The target was a low molecular weight phosphatase family protein from Brevibacterium, or possibly one domain of it: MFVCTGNTCRSPFAERLAALLDPSTRYTSTGTHLLADLGIDPAMAACLTRLGASTAGFTSTQLDADRAAGADLLVCLTRSHRDFVVGTWPEAAARTVVLRPYAELAAAGTVAAWDPPGAGVEVLSRGYLDDIADPYRLGRDEAERAAAEIETALRTVLGLG

The starting design was a 74-residue minibinder: QLKEHPTEEDRERLRRLREQFIEYMRDLGRSFRRGYEKEKGSSPEALERFFRSHYNALRMITDEYIDQVLRVLQ

Co-folded model of the target and the binder:
């Protein structure tokens, strides 16, 4: 389950692109604080369409206790998302990772794709450069930059280069 | 080490980030006011969870804003 703030830009893109790249796995996404503008942001939807991913039937969802408990892995786009999830549901800590740092562990062979980290291993962003910035209302260039960073991280986790 | 001389492009990105931050803060403020009207008079435990949830959201929004500003100035 991918986690961002609004579930309109980063996490819907990650969900739908991951579903295209790895159809054998069930991908979902959610937002920590839903915005008034629900659904996939048009600029992010354009990025998905160009890649051949589906935007059909997407509905923004609010992260809650049931969603946090029901996910095998919570994949946050930023450290701040991870800190919110763990601060709200401490029992999810071992199942909550940050996407780009997690991709680095997968590339190093430390984890298999979407396996939880081992006991005592925390997958945190080392700083803001390891996070995927929020493109919401920042224009097409920022949306395309976030999409490219998410695509690179997903391909890395999945061993697709 | 942060940039000493931000470009005009950097300044425009910072203006947009400030607008994004203000929008998130307004939404959180509305969420807090509506939620408080429902939770006032609830148990102390329910009220604490309400305040803690909104404090955690405020921290997340603020930390992301700071990080994105630093990313522009890096």
């Amino acid at each position: 389950m991918f986690v961002c703030t609004g579930n309109t830009c980063r996490s819907p893109f990650a969900e739908r692109l991951a579903a295209l790249l790895d159809p054998s796995t069930r991908y979902t996404s959610t937002g920590t604080h839903l915005l008034a503008d629900l659904g996939i942001d048009p600029a992010m939807a354009a990025c998905l369409t160009r890649l051949g991913a589906s935007t059909a039937g997407f509905t923004s969802t609010q992260l809650d206790a049931d969603r946090a408990a029901g996910a095998d892995l919570l994949v946050c786009l930023t450290r701040s998302h991870r800190d919110f999830v763990v601060g709200t549901w401490p029992e999810a800590a071992a199942r909550t990772v940050v996407l780009r740092p997690y991709a680095e562990l997968a590339a190093a062979g430390t984890v298999a794709a979407w396996d939880p980290p081992g006991a005592g291993v925390e997958v945190l962003s080392r700083g803001y450069l390891d996070d995927i910035a929020d493109p919401y209302r920042l224009g097409r260039d920022e949306a395309e930059r976030a999409a490219a960073e998410i695509e690179t991280a997903l391909r890395t986790v999945l061993g697709l280069g | 080490q942060l940039k000493e001389h931000p470009t005009e492009e950097d300044r425009e990105r910072l203006r947009r980030l400030r607008e994004q931050f203000i929008e998130y803060m307004r939404d959180l403020g509305r969420s807090f006011r509506r939620g408080y009207e429902k939770e006032k008079g609830s148990s102390p435990e329910a009220l604490e969870r309400f305040f803690r949830s909104h404090y955690n959201a405020l921290r997340m929004i603020t930390d992301e804003y700071i990080d994105q500003v630093l990313r522009v100035l890096q």

Two binder helices formed the interface. The first lay against the target loop spanning Asp134 to Leu138. The second ran past the target's Phe84, His81 and Arg10 towards Ala133 and Tyr128. All structures and binding effects described here were computed, and none was measured.

## Met60 to Asn

Compared with the running best, initially the starting design, the binder carrying Met60 to Asn showed a predicted loss of affinity. In the second helix, methionine had packed against the target's Thr32, Ser80, His81 and Phe84. The shorter, polar asparagine instead hydrogen-bonded to Thr5 and the His81 backbone, which apparently did not repay the lost packing.

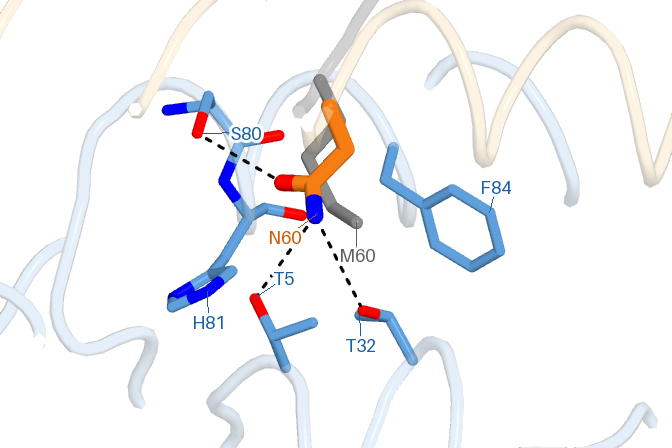
Met60 to Asn near the target's Thr5, Thr32, Ser80, His81 and Phe84, with the old side chain gray, the new one orange and target residues blue. Each close-up shows one of several predicted models, with close polar atoms joined by dashes; only those that persist from model to model count as bonds in the text.

## Gln74 to Phe

Gln74 to Phe was flagged as a predicted affinity loss. The binder's terminal glutamine had hydrogen-bonded to the target's Tyr128. Phenylalanine could not make that bond and only grazed the tyrosine, so it probably offered little in exchange.

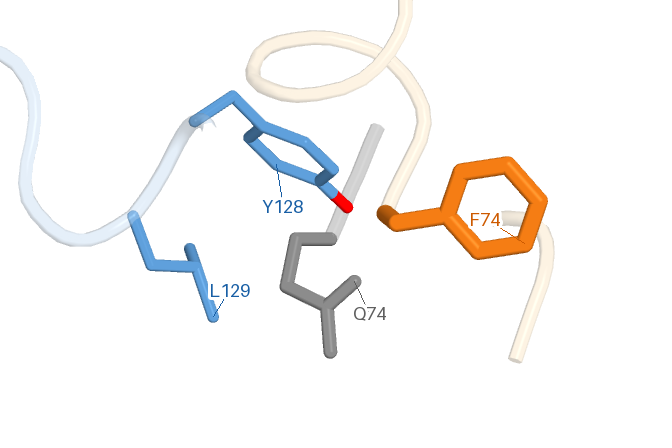
Gln74 to Phe beside the target's Tyr128 and Leu129.

## Gln68 to Leu

When Gln68 to Leu was modeled, the complex was destabilized. Leucine preserved the second helix's packing on the target's Ala133 but gave up a hydrogen bond to the Asp134 backbone. The binder's Gln20 and Tyr24 also lost contacts with that loop, suggesting that Gln68 helped seat both helices.

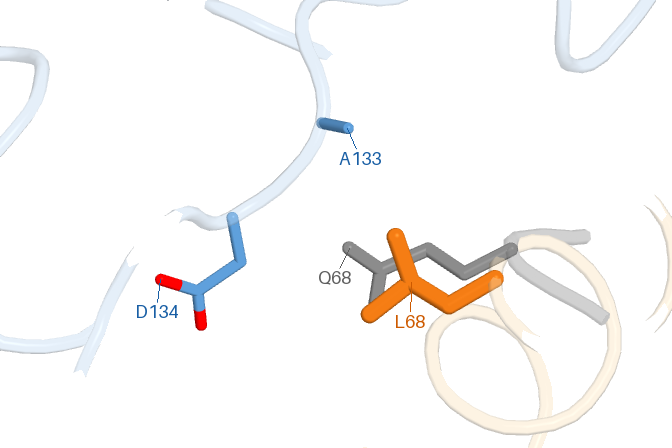
Gln68 to Leu beside the target's Ala133 and Asp134.

## Glu64 to Ala

With Glu64 to Ala in place, the binder roughly matched the running best in predicted affinity. From the second helix, glutamate had formed a salt bridge with the target's Arg10 and hydrogen bonds with Thr78 and His81. The mutant bound in another orientation, with alanine against Leu35, so the tie said little about the value of those bonds in the original arrangement.

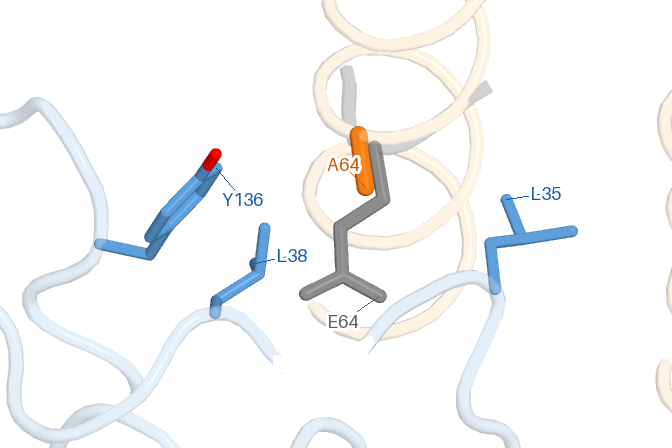
Glu64 to Ala, with the old binder overlaid on the new pose, near the target's Leu35, Leu38 and Tyr136.

## Ala57 to Ser

With Ala57 to Ser present, the binder's predicted hold on the target stayed about the same. This second-helix alanine had only brushed the target's Phe84, and serine, in a changed pose, only brushed Thr5. The added hydroxyl found no partner on the target.

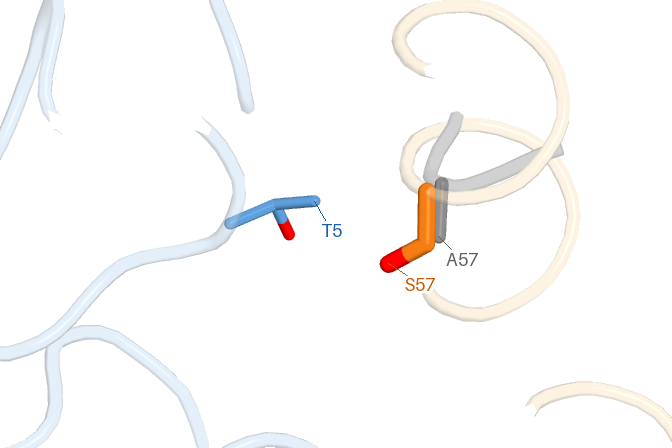
Ala57 to Ser, with the old binder overlaid on the new pose, near the target's Thr5.

## Leu70 to Phe

What Leu70 to Phe produced was essentially unaltered binding in the model. Both side chains packed on the target's Tyr128 from the end of the second helix, so either hydrophobic group seemed adequate. Farther away, the binder's Glu23 gained packing on the target's Tyr136 but approached the like-charged Asp37.

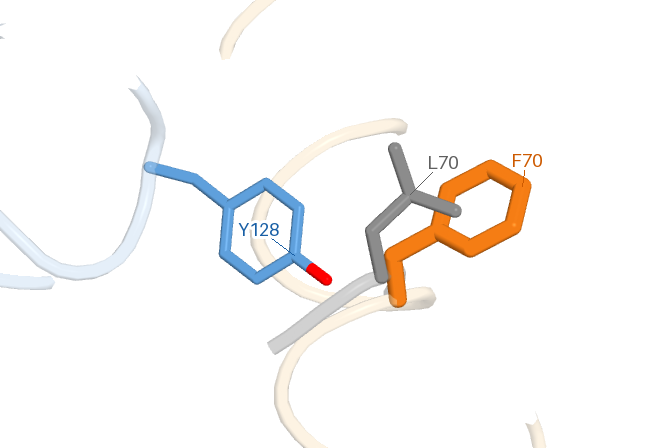
Leu70 to Phe beside the target's Tyr128.

## Asp67 to Lys

Relative to the running best, the Asp67 to Lys mutant lost predicted affinity. The second-helix aspartate had rested on the target's Tyr128, close to the negative Asp131. Lysine kept that packing, formed a salt bridge with Asp131 and hydrogen-bonded to Ser80. These seemingly favorable contacts did not explain the loss.

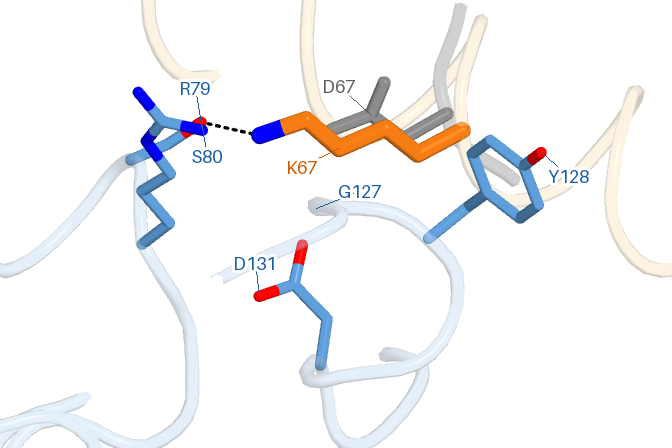
Asp67 to Lys among the target's Arg79, Ser80, Tyr128 and Asp131.

## Ala57 to Phe

Ala57 to Phe registered as making little difference to predicted affinity. The ring reached the target's Thr5 and His33, where alanine had made almost no contact, and the binder's Met60 also gained packing on Thr5. However, the binder's Glu64 lost its salt bridge to the target's Arg10, which may have offset the added packing.

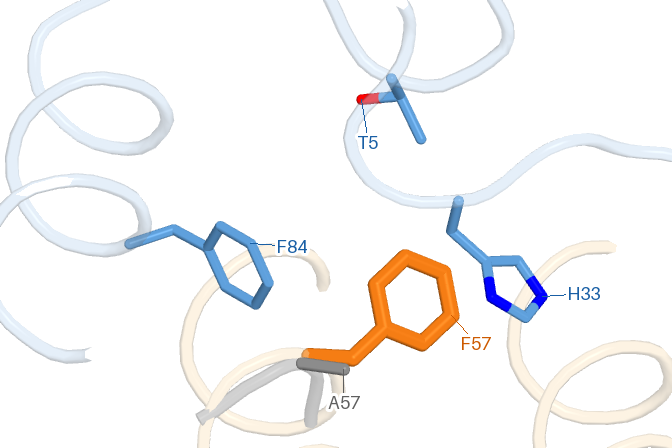
Ala57 to Phe near the target's Thr5, His33 and Phe84.

## Ser53 to Phe

When Ser53 to Phe was modeled, the complex was greatly stabilized, and this mutant became the running best. The second-helix serine had scarcely reached the target's Phe84, whereas phenylalanine packed against His33. A large ring plausibly buried surface that the small polar residue had left unused, although this contact alone hardly accounted for the size of the gain.

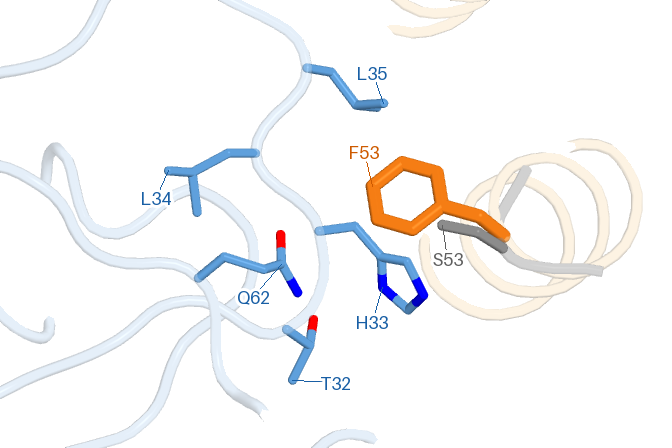
Ser53 to Phe, with the old binder overlaid on the new pose, near the target's Thr32, His33, Leu34, Leu35 and Gln62.

## Glu23 to Ile

With Glu23 to Ile in place, the binder was predicted to perform about as well as the running best, and the substitution was not kept. Isoleucine retained the first helix's packing on the target's Arg137 without the salt bridge, while the binder's Asp27 gained contact with the target's Ala36. The charge pair therefore seemed dispensable in this design.

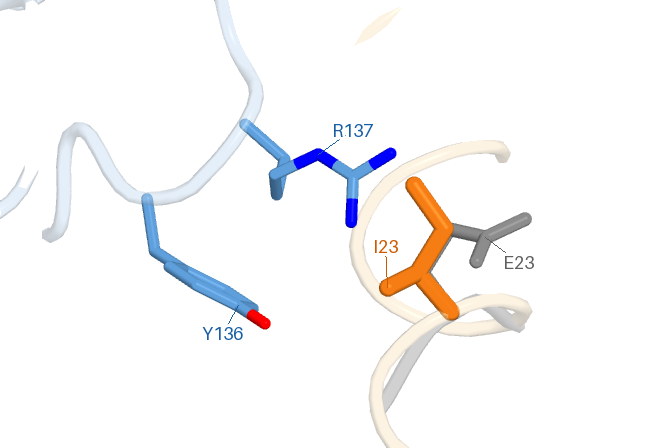
Glu23 to Ile beside the target's Tyr136 and Arg137.

## Arg34 to Phe

Once Arg34 to Phe was present, the binder's predicted grip loosened. Arginine, in the first helix, had only skimmed the target's Leu35. The binder adopted a different pose with phenylalanine against Asp83, whose charged side chain was probably a poor partner for a nonpolar ring.

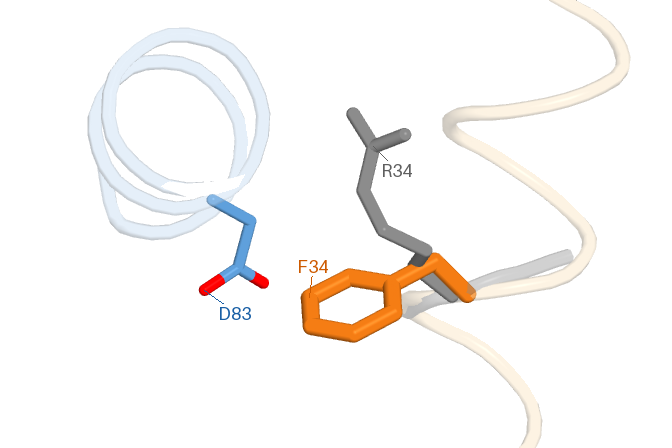
Arg34 to Phe, with the old binder overlaid on the new pose, near the target's Asp83.

## Glu64 to Leu

Glu64 to Leu produced much weaker predicted binding. The salt bridge to the target's Arg10 vanished, and the binder reoriented, placing leucine against Leu35, Leu38 and Tyr136. As with alanine, removing the carboxylate changed the pose, but here the new arrangement compared poorly with a stronger running best.

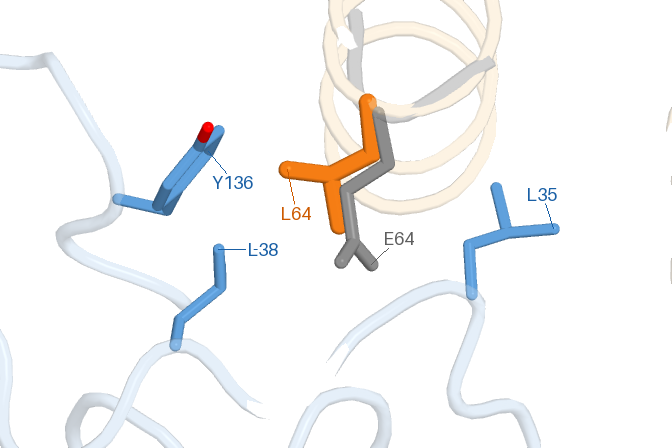
Glu64 to Leu, with the old binder overlaid on the new pose, near the target's Leu35, Leu38 and Tyr136.

## Glu64 to Gln

In comparison to the running best, the binder carrying Glu64 to Gln showed lower predicted affinity. Glutamine kept the size of glutamate without its charge, yet the pose changed again. It left the target's Arg10, hydrogen-bonded to the Leu35 backbone and packed on Leu35 and Leu38. Charge thus appeared to be what held the original orientation.

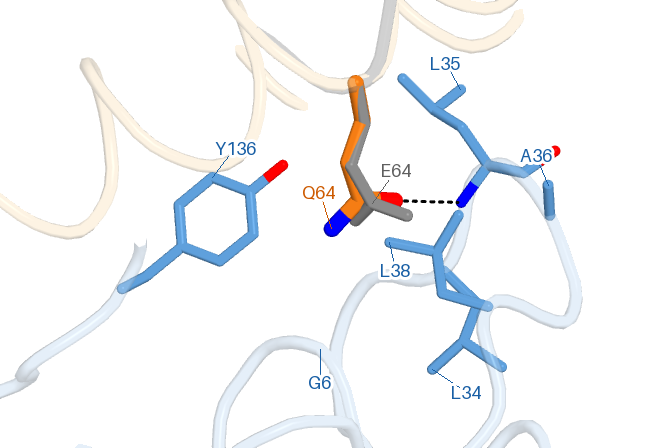
Glu64 to Gln, with the old binder overlaid on the new pose, near the target's Leu35, Leu38 and Tyr136.

## Met60 to Asn alongside Phe53

Met60 to Asn was flagged this time as a predicted affinity gain, and it joined Phe53 in the running best. Asparagine hydrogen-bonded to the target's Thr32 while retaining methionine's packing on Ser80 and Phe84. The binder's Arg16, Glu23 and Leu28 gained contacts with the target's Leu138, Leu35 and His33, respectively, although binder Tyr24 lost packing on target Asp134. Phe53 had perhaps altered the fit enough for asparagine to bond and pack at once, which it had not done in the starting design.

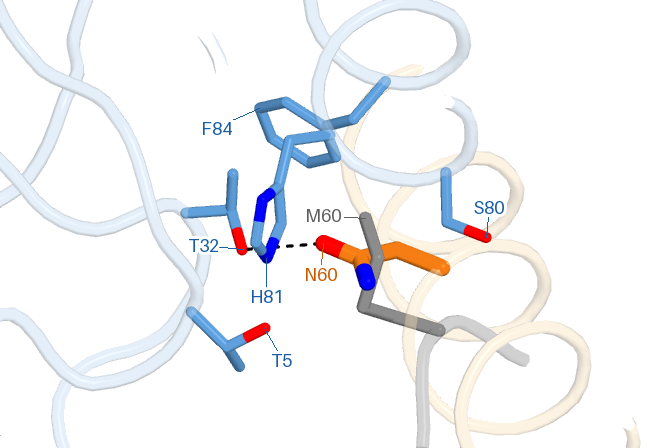
Met60 to Asn near the target's Thr5, Thr32, Ser80, His81 and Phe84.

## Arg71 to Tyr

When Arg71 to Tyr was modeled, the complex was strongly destabilized. Late in the second helix, arginine had packed on the target's Tyr128 and Ala133 and hydrogen-bonded to the Asp131 backbone. Tyrosine packed on Tyr128 and Leu129 but lacked that bond. The binder shifted and its first helix traded several contacts, suggesting that the long, flexible arginine had anchored this end of the interface.

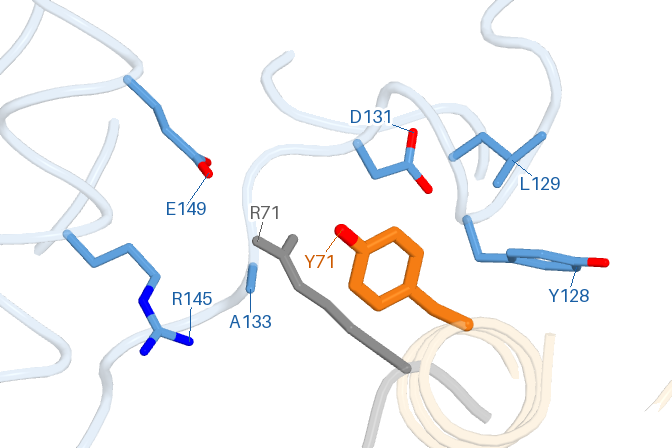
Arg71 to Tyr among the target's Tyr128, Leu129, Asp131 and Ala133.

## Glu64 to Gln alongside Phe53 and Asn60

With Glu64 to Gln in place, the binder was predicted to fall far short of the running best. Here glutamate had supplemented its salt bridge to the target's Arg10 with hydrogen bonds to Thr5 and His81. In another changed pose, glutamine instead bonded to the backbone of His33 and Leu35. The larger penalty may have reflected the richer network being abandoned.

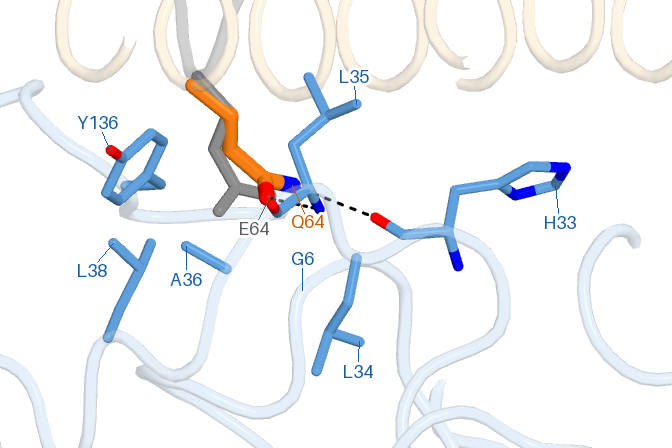
Glu64 to Gln, with the old binder overlaid on the new pose, near the target's His33, Leu35, Leu38 and Tyr136.

## Glu23 to Arg

With Glu23 to Arg present, the binder's predicted hold loosened sharply. Glutamate had packed on the target's Leu35, Tyr136 and Arg137, hydrogen-bonding to the tyrosine and pairing with the arginine. The mutant bound differently, and its new side chain made no lasting contact with the target. Since neutral isoleucine had been tolerated earlier, repulsion from Arg137 was a likelier cause than the missing salt bridge alone.

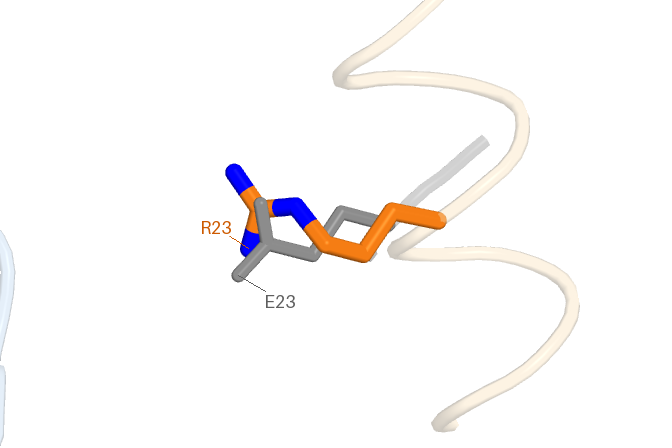
Glu23 to Arg, with the old binder overlaid on the new pose and no target residue near enough to be drawn.

## The final design

The best design overall carried Ser53 to Phe and Met60 to Asn: QLKEHPTEEDRERLRRLREQFIEYMRDLGRSFRRGYEKEKGSSPEALERFFRFHYNALRNITDEYIDQVLRVLQ

It was predicted to bind far better than the starting design, through a confidently modeled interface. In this complex the binder's Phe53 packed on the target's Phe84 and Trp89, while the target's His33 was met by binder residues Asp27, Leu28 and Ile61.

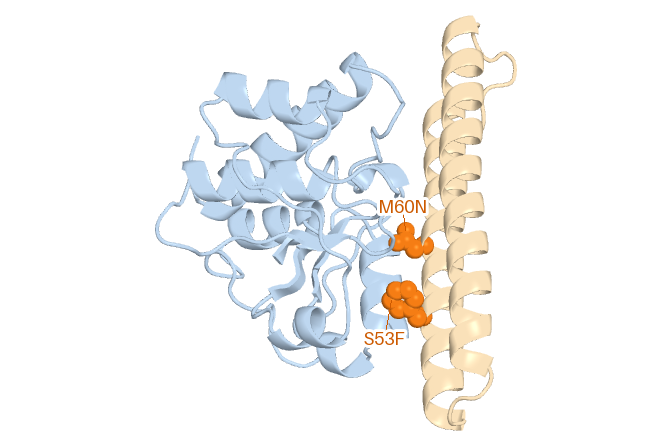
The final complex, with the target pale blue, the binder pale orange and the side chains that differ from the start as orange spheres.

The predictions favored an aromatic ring at binder position 53 and, only with that ring present, asparagine at 60 near the target's Thr32. They favored glutamate at 64 facing the target's Arg10, since every replacement changed the pose and only alanine, in the starting design, escaped a penalty. They also favored hydrogen-bonding side chains at binder positions 68, 71 and 74, where glutamine, arginine and glutamine reached the target's Asp134 backbone, Asp131 backbone and Tyr128. The binder's Arg13, Arg16, Gln20 and Tyr24 added polar contacts from the first helix but were never varied.

Binder position 70 accepted either leucine or phenylalanine, position 57 was indifferent to the changes tried, and position 23 accepted an acidic or a nonpolar side chain. The predictions argued against positive charge at 23, lysine at 67, phenylalanine at 34, and trading the hydrogen bonds at 68, 71 or 74 for hydrophobic bulk.